The target is the helix-turn-helix DNA binding domain protein from Wilnyevirus billnye, or possibly one domain of it.

Target sequence: MMITGRDNIEMARVLAVRAALRLEIRTGMKRSGRGASTLALANEISGSSARNKVKGYEALNAYIVSILGTEFDRPL

Starting binder sequence: GKKVTVYALVDKKDEDGNTVVTARKVEEEDIKDDEIIEITVTVEGYTLTLTVPADEPAVAIVKDEDIPVEVVALVEDDS

Predicted starting complex, target first:
Amino acid sequence: MMITGRDNIEMARVLAVRAALRLEIRTGMKRSGRGASTLALANEISGSSARNKVKGYEALNAYIVSILGTEFDRPL
Amino acid sequence: GKKVTVYALVDKKDEDGNTVVTARKVEEEDIKDDEIIEITVTVEGYTLTLTVPADEPAVAIVKDEDIPVEVVALVEDDS
């Protein structure tokens, strides 16, 4: 089920950024294209300034848990 | 145009109880700049449908206590 509504669209985006960052960390892949890196998006969302993907992921995951609850905790 | 690539991230426990995360590409499609696409995949016995906006990533999550699954669609802009 995809999340619907305006607030739900933002939460779907937040979860998608976490999943993308996890993918990059686990696979070593780098996304090509224009715009902000996945790390930059994660920092913007969580209000952090992490300089590596692992730290950025930890901050974003903590942010997601703070708003959705511990059942959404997704360790690396 | 743009390219949508869909990955499945599956968390499983190995024989020693360690979490093993498998990441694999399950779909790839070329789309137009303003196209919204619906993608259906089957991962670990779950049928998941994602609606992928033309300019945003999308995710579908299964909260399975034994086999957590995240399916993420990434949109790459090649313009």
């Amino acid at each position: 089920m995809m999340i619907t509504g305006r607030d739900n669209i933002e939460m779907a985006r937040v979860l998608a950024v976490r999943a993308a960052l996890r993918l990059e960390i686990r696979t070593g892949m780098k996304r090509s294209g224009r715009g902000a890196s996945t790390l930059a998006l994660a920092n913007e969302i969580s209000g952090s300034s992490a300089r590596n993907k692992v730290k950025g992921y930890e901050a974003l995951n903590a942010y997601i848990v703070s708003i959705l609850g511990t059942e959404f905790d997704r360790p690396l | 145009g743009k390219k949508v690539t869909v990955y499945a991230l599956v968390d499983k426990k190995d024989e020693d109880g360690n979490t093993v995360v498998t990441a694999r590409k399950v779909e790839e499609e070329d789309i137009k700049d303003d196209e919204i696409i619906e993608i259906t995949v089957t991962v670990e016995g779950y049928t998941l449908t994602l609606t992928v906006p033309a300019d945003e990533p999308a995710v579908a999550i299964v909260k399975d206590e034994d086999i957590p699954v995240e399916v993420v669609a990434l949109v790459e802009d090649d313009s």

All structures and binding effects described here are computed predictions, not measurements.

## Design 1: D11R and E76K

Is modelled binding to the target enhanced by the D11R/E76K variant?

Prediction: No, it is greatly diminished. In the starting binder, Asp11 on strand 1 forms a salt bridge with target Arg22, and Glu76 on strand 6 hydrogen-bonds to target Ser32. The variant cannot be placed reliably. Two new positive charges probably suit this arginine-rich surface poorly, though their effects cannot be separated. The starting binder remains the working design.

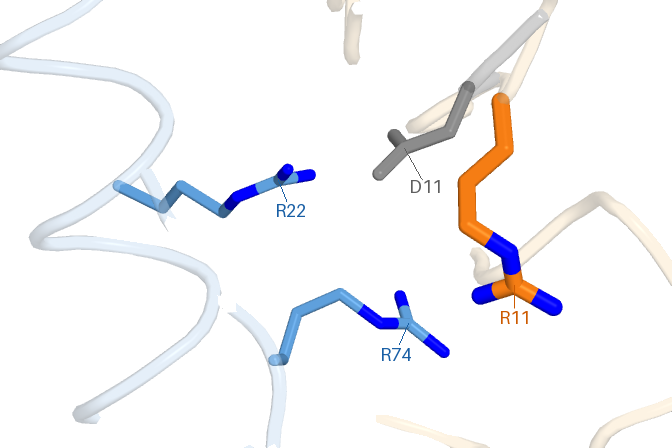
D11R laid onto the earlier pose, with the old side chain gray, the new one orange, and target Arg22 and Arg74 blue. Throughout, dashed lines are the polar contacts of just the one model drawn; the text follows the consensus of the predictions, so the two can differ.

## Design 2: E56R and D77Y

Does the E56R/D77Y variant show higher predicted affinity than the working design?

Prediction: No, affinity is diminished. Binder Glu56, in a loop, has no steady partner, while Asp77 on strand 6 only grazes target Gly33 and Arg34. No dependable pose emerges. Such sparse contacts explain little, although the shift toward positive charge may contribute.

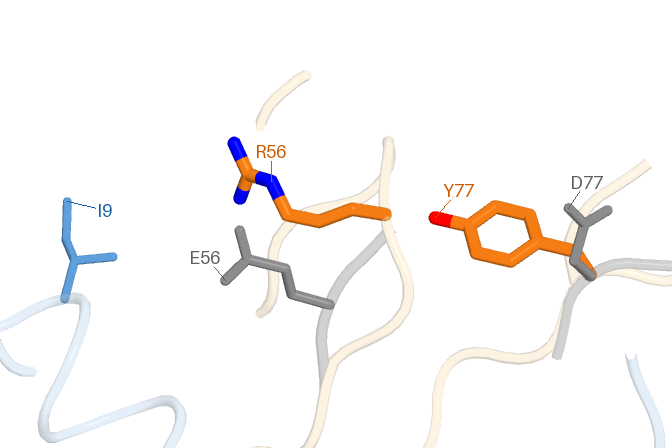
D77Y and E56R laid onto the earlier pose, with target Ile9.

## Design 3: V75D

Is V75D expected to make the binder bind the target better?

Prediction: No, it binds far worse. Binder Val75 on strand 6 only brushes target Arg31, and the variant's placement is uncertain. Valine favors β-strands and aspartate does not, so the mutation may unsettle the strand despite offering a negative charge near an arginine.

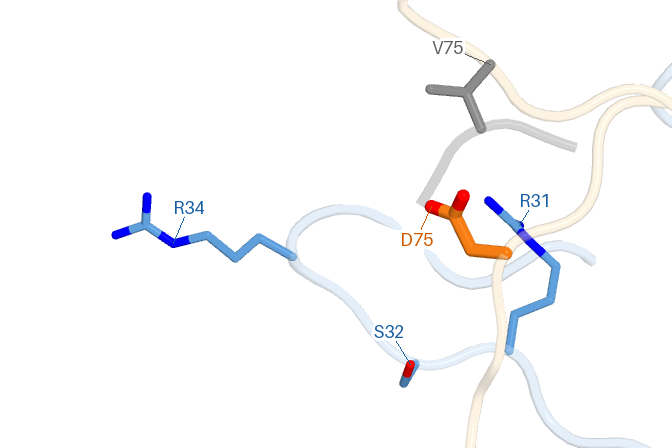
V75D laid onto the earlier pose, with target Arg31, Ser32 and Arg34.

## Design 4: V59F and V69I

Do V59F and V69I make the modelled association less stable?

Prediction: Yes, it becomes less stable. Binder Val59 on strand 5 rests against target Leu15 and Ala16, while Val69 on strand 6 just reaches target Arg74. The new contacts cannot be assigned. Phenylalanine may be too bulky to lie against the target helix, but V69I could share the blame.

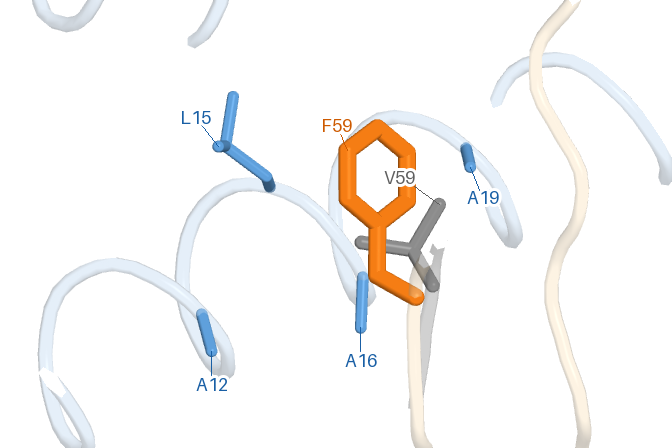
V59F with target Ala12, Leu15, Ala16 and Ala19.

## Design 5: L9F and A58S

Are L9F and A58S predicted to disrupt association with the target?

Prediction: Yes, association is disrupted. Binder Leu9 on strand 1 sits against target Leu23, and Ala58 on strand 5 lightly touches target Ala16. The variant has no trustworthy pose. A rigid ring may fit poorly at position 9, or serine's hydroxyl may be unwelcome beside a nonpolar patch.

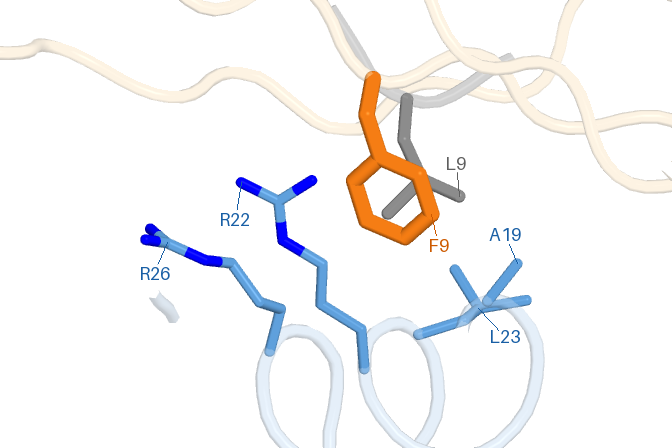
L9F with target Ala19, Arg22, Leu23 and Arg26.

## Design 6: Y7L and P68Y

Is computed binding enhanced by the Y7L/P68Y variant?

Prediction: No, it is diminished. Binder Tyr7 on strand 1 covers target Leu23 and Met29, while Pro68 on strand 6 skims target Arg74. How the variant sits is unclear. Leucine probably covers the hydrophobic patch less fully than tyrosine's broad ring, though neither mutation is tested alone.

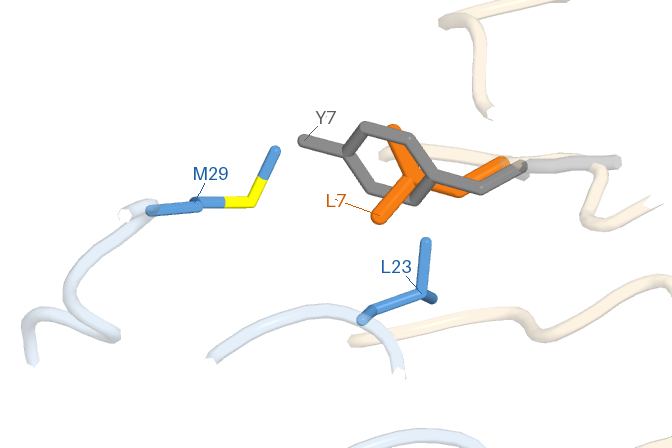
Y7L with target Leu23 and Met29.

## Design 7: P57H and E76R

Does the P57H/E76R variant show enhanced predicted affinity over the working design?

Prediction: No, affinity is sharply diminished. The binder's loop residue Pro57 lies against target Ala16, and binder Glu76 hydrogen-bonds to target Ser32. No convincing complex emerges after mutation. Histidine may spoil a compact nonpolar contact, and arginine may be repelled by nearby target arginines.

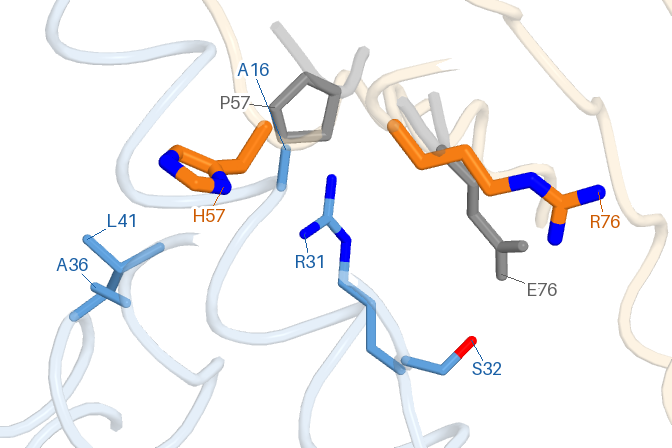
P57H and E76R with target Ala16, Arg31, Ser32, Ala36 and Leu41.

## Design 8: E76Q and S79A

Are E76Q and S79A expected to make the binder bind better?

Prediction: No, it binds worse. Binder Ser79, at the chain's end, has no lasting target contact. Glutamine could in principle keep Glu76's hydrogen bond to target Ser32, but the pose is too uncertain to tell. Losing the negative charge is a plausible cause, although S79A cannot be excluded.

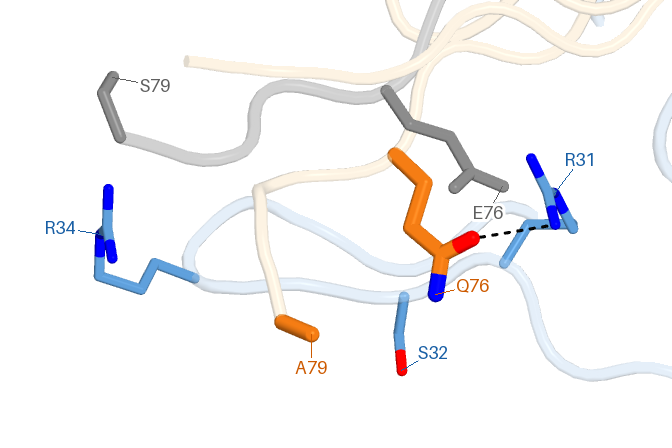
E76Q and S79A with target Arg31, Ser32 and Arg34.

## Design 9: L9D

Does L9D make the computed association less stable?

Prediction: Yes, it becomes far less stable. Binder Leu9 provides a hydrophobic partner for target Leu23, and the aspartate variant finds no reliable pose. A short, charged side chain probably cannot replace that packing and is costly to shield from water, even with target arginines nearby.

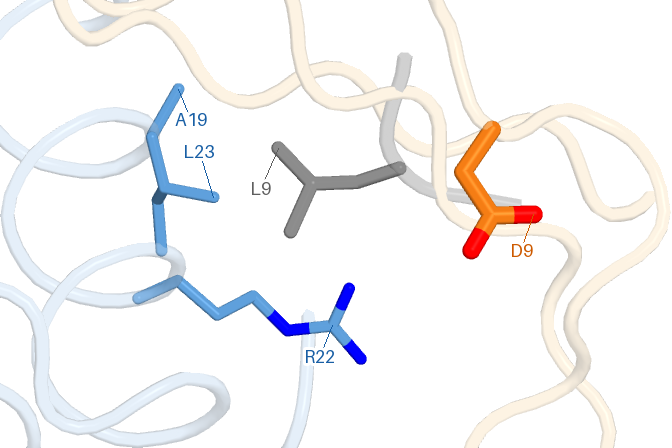
L9D laid onto the earlier pose, with target Ala19, Arg22 and Leu23.

## Design 10: V21I

Is V21I predicted to disrupt the binder's association with the target?

Prediction: Yes, association is disrupted. Binder Val21 on strand 2 leans on target Arg22 and Arg26. Isoleucine adds just one carbon, which may be awkward in this version of the interface. With no dependable pose for the variant, the contacts leave the cause open.

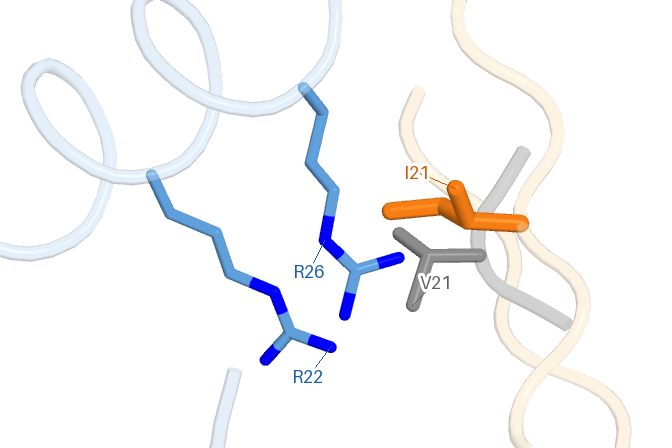
V21I with target Arg22 and Arg26.

## Design 11: D11S and E70D

Is modelled binding enhanced by the D11S/E70D variant?

Prediction: No, it is greatly diminished. Binder Asp11 pairs with target Arg22, while Glu70 on strand 6 forms salt bridges with target Arg18 and Arg74 and also lies against the latter. The variant's contacts are unresolved. Serine removes one charge and aspartate shortens the other's reach, so both may weaken this network.

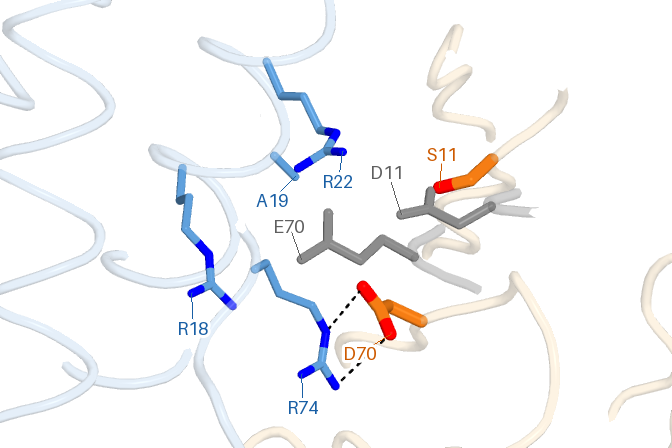
E70D and D11S with target Arg18, Ala19, Arg22 and Arg74.

## Design 12: L9R

Does the L9R variant show higher computed affinity than the working design?

Prediction: No, affinity is much lower. Arginine replaces the binder leucine that meets target Leu23, and no credible placement results. Since either charge does badly at position 9, the site probably needs a nonpolar side chain. Repulsion from target Arg22 may add to the cost.

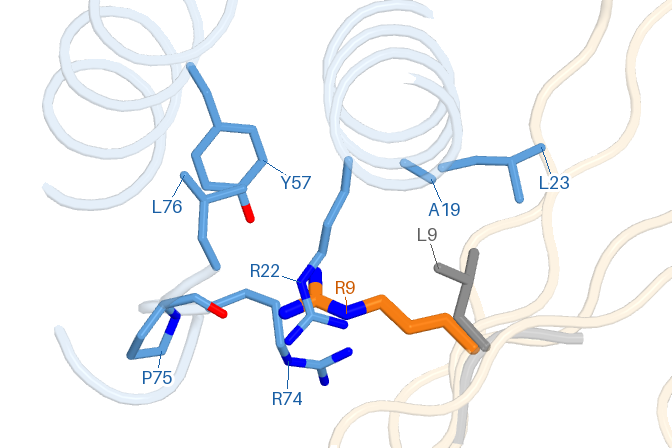
L9R laid onto the earlier pose, with target Ala19, Arg22, Leu23 and Arg74 among the residues drawn.

## Design 13: I61L

Is I61L expected to make the binder bind the target better?

Prediction: No, binding stays about the same. At binder position 61 on strand 5, leucine meets target Leu15 as isoleucine does, consistent with their similar size and chemistry. Elsewhere, binder Glu70 gains a salt bridge to target Arg22, and binder Lys63 loses contact with target Phe72. The mutation is not kept.

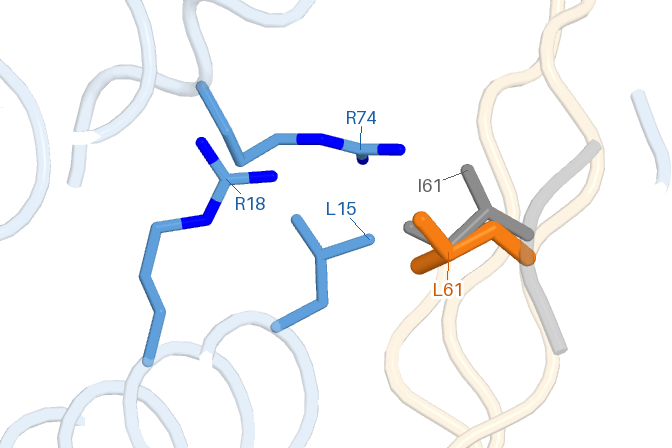
I61L with target Leu15, Arg18 and Arg74.

## Design 14: L48V

Does L48V make the modelled association less stable?

Prediction: No, it becomes more stable. Neither leucine nor valine at binder position 48, on strand 4, steadily touches the target, so the effect is presumably indirect, perhaps through a change in how the sheet settles.

Binder Asp11 gains a salt bridge to target Arg74, and binder Pro68 and Val75 gain backbone hydrogen bonds to target Arg74 and Arg31, respectively. In exchange, binder Ile61 leaves target Leu15, Lys63 leaves target Phe72, and Glu70 loses its bridge to target Arg18. L48V joins the working design.

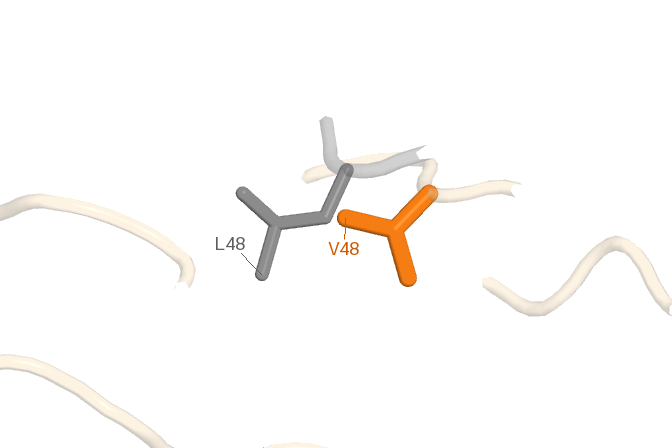
L48V, with no target residue close enough to draw.

## Design 15: V21I and E56D

Are V21I and E56D predicted to disrupt association with the target?

Prediction: No, association is essentially unaffected. Binder Ile21 keeps valine's contacts with target Arg22 and Arg26 and adds target Leu76. In the working design, Glu56 now touches and forms a salt bridge with target Arg13, and aspartate does likewise.

Gains elsewhere, including a bridge from binder Asp34 to target Arg34, may offset losses such as binder Leu74's packing against target Ala20 and Leu23. The cost of V21I in design 10 therefore seems to depend on context. Neither mutation is kept.

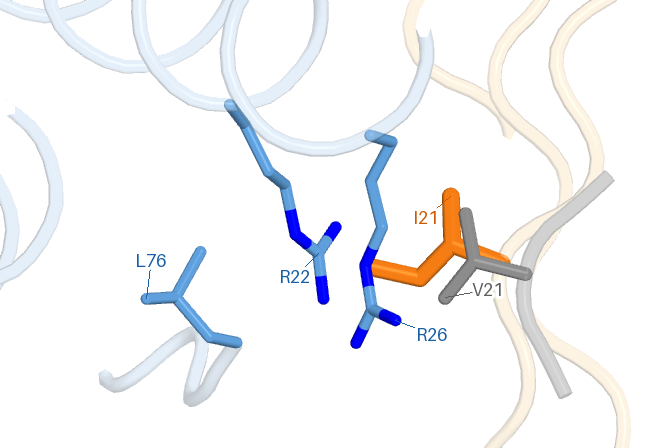
V21I with target Arg22, Arg26 and Leu76.

## Design 16: E56G and P68I

Is computed binding enhanced by the E56G/P68I variant?

Prediction: Yes, it is greatly enhanced. Binder Ile68 lies against target Arg74, replacing proline's backbone hydrogen bond, while Gly56 gives up glutamate's contacts with target Arg13. Binder Leu9 gains contact with target Arg26, Leu74 shifts from target Met29 to Arg31, and Lys63 hydrogen-bonds to the backbone of target Glu71. Binder Val21 and Glu76 lose their packing against target Arg22 and Arg31, respectively.

Isoleucine may suit the nonpolar stem of arginine, and glycine may let the loop relax, but neither can be credited alone. Both join the working design.

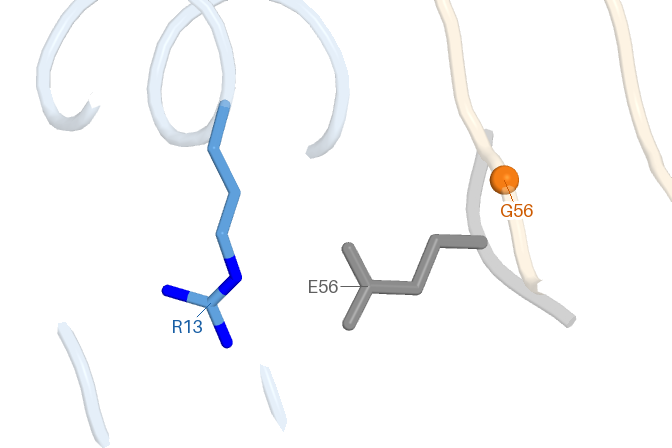
E56G with target Arg13.

## Design 17: P53D and S79D

Does the P53D/S79D variant show enhanced predicted affinity over the working design?

Prediction: No, affinity is comparable. Both binder positions lie in loops and lack steady target contacts before and after. Binder Lys63 loses its hydrogen bond to target Glu71. Extra negative charge appears to offer little without a partner, and neither mutation is kept.

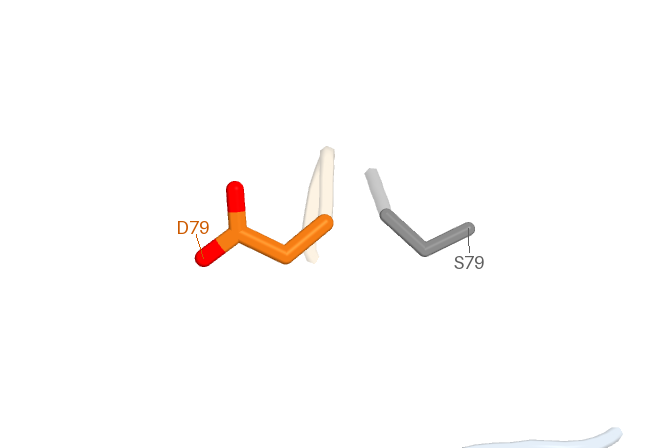
S79D, with no target residue close enough to draw.

## Design 18: L9M and V59T

Are L9M and V59T expected to make the binder bind better?

Prediction: Yes, binding goes up. In the working design, Leu9 touches target Arg22 and Arg26. Methionine keeps both and also reaches target Leu23. Binder Thr59, shaped much like valine, retains target Leu15, Ala16 and Ala19, and binder Ile61 gains contact with target Arg74.

A flexible, nonpolar methionine may fit among the arginine stems better than the ring or charges tried earlier, though V59T could also contribute. Both mutations are carried forward.

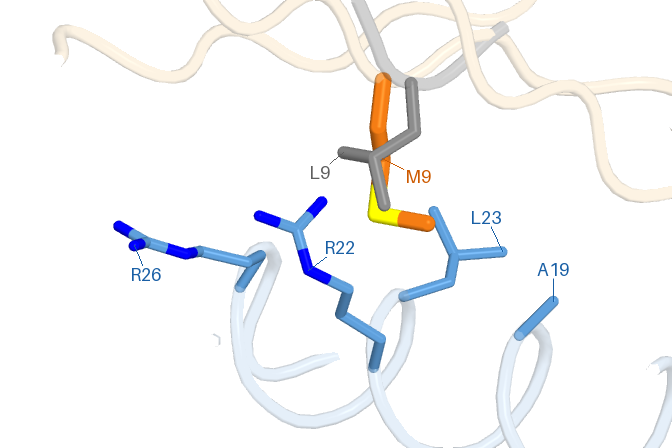
L9M with target Ala19, Arg22, Leu23 and Arg26.

## Design 19: V21I and I68K

Do V21I and I68K make the modelled association less stable?

Prediction: Yes, it becomes far less stable. Binder Ile21 touches target Arg26 as valine does, but Lys68 trades packing against target Arg74 for a positive charge near target Arg22. Target Arg74 also loses binder Asp11 and Ile61 as partners and has the like charge of binder Lys63 close by. Binder Thr59 leaves target Leu15.

New bridges from binder Asp11 and Asp77 to target Arg26 and Arg34, respectively, apparently cannot compensate. Repulsion is a likely cause, although V21I is unfavorable alone in design 10. Neither mutation is kept.

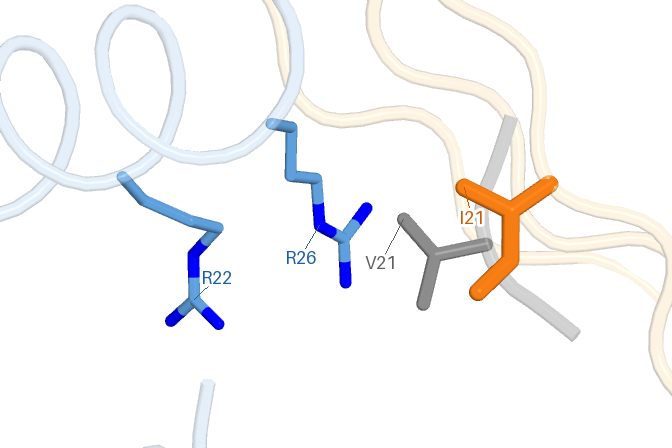
V21I with target Arg22 and Arg26.

## The final design

The best overall is design 18, which carries L9M, L48V, E56G, V59T and P68I and is predicted to bind far better than the starting binder.

Final binder sequence: GKKVTVYAMVDKKDEDGNTVVTARKVEEEDIKDDEIIEITVTVEGYTVTLTVPADGPATAIVKDEDIIVEVVALVEDDS

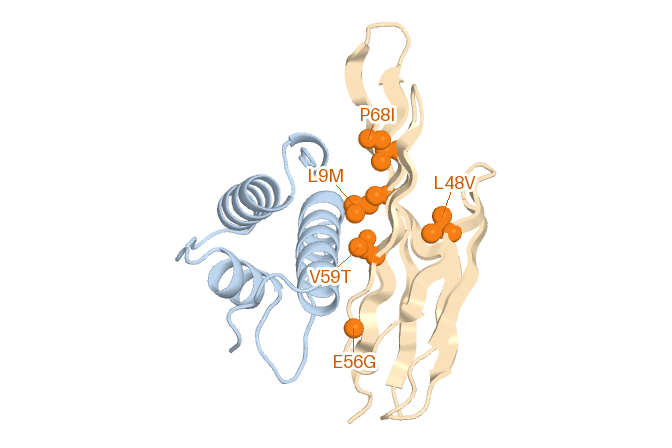
The final complex, with the target pale blue, the binder pale orange, and side chains that differ from the start as orange spheres.

## What this target wants

The predictions favor a largely nonpolar sheet face laid against the target helix that runs through Leu15 to Leu23. Compact binder residues Pro57, Thr59 and Val72 cover its alanines, while binder Tyr7, Met9 and Leu74 gather around target Leu23. Binder position 9 does best with a flexible hydrophobic side chain, and the ring at position 7 seems worth keeping.

Beside this patch, the predictions favor acids with direct partners: binder Asp11 and Glu70 each bridge target Arg22 and Arg74. Nonpolar side chains also suit the arginines, with binder Ile61 and Ile68 against target Arg74 and binder Val21 against target Arg26. In the final model, binder Gly56 and Val75 make backbone hydrogen bonds to target Arg13 and Arg31, respectively, and binder Val48 appears to help indirectly.

The predictions disfavor either charge at binder position 9 and aspartate at 75, and show no gain from isoleucine at 21 or from acids without a partner. Less certainly, because the mutations come in pairs, they argue against rings at 9 and 59, histidine at 57, altering the acids at 11, 70 and 76, and adding positive charge that faces the target's arginines.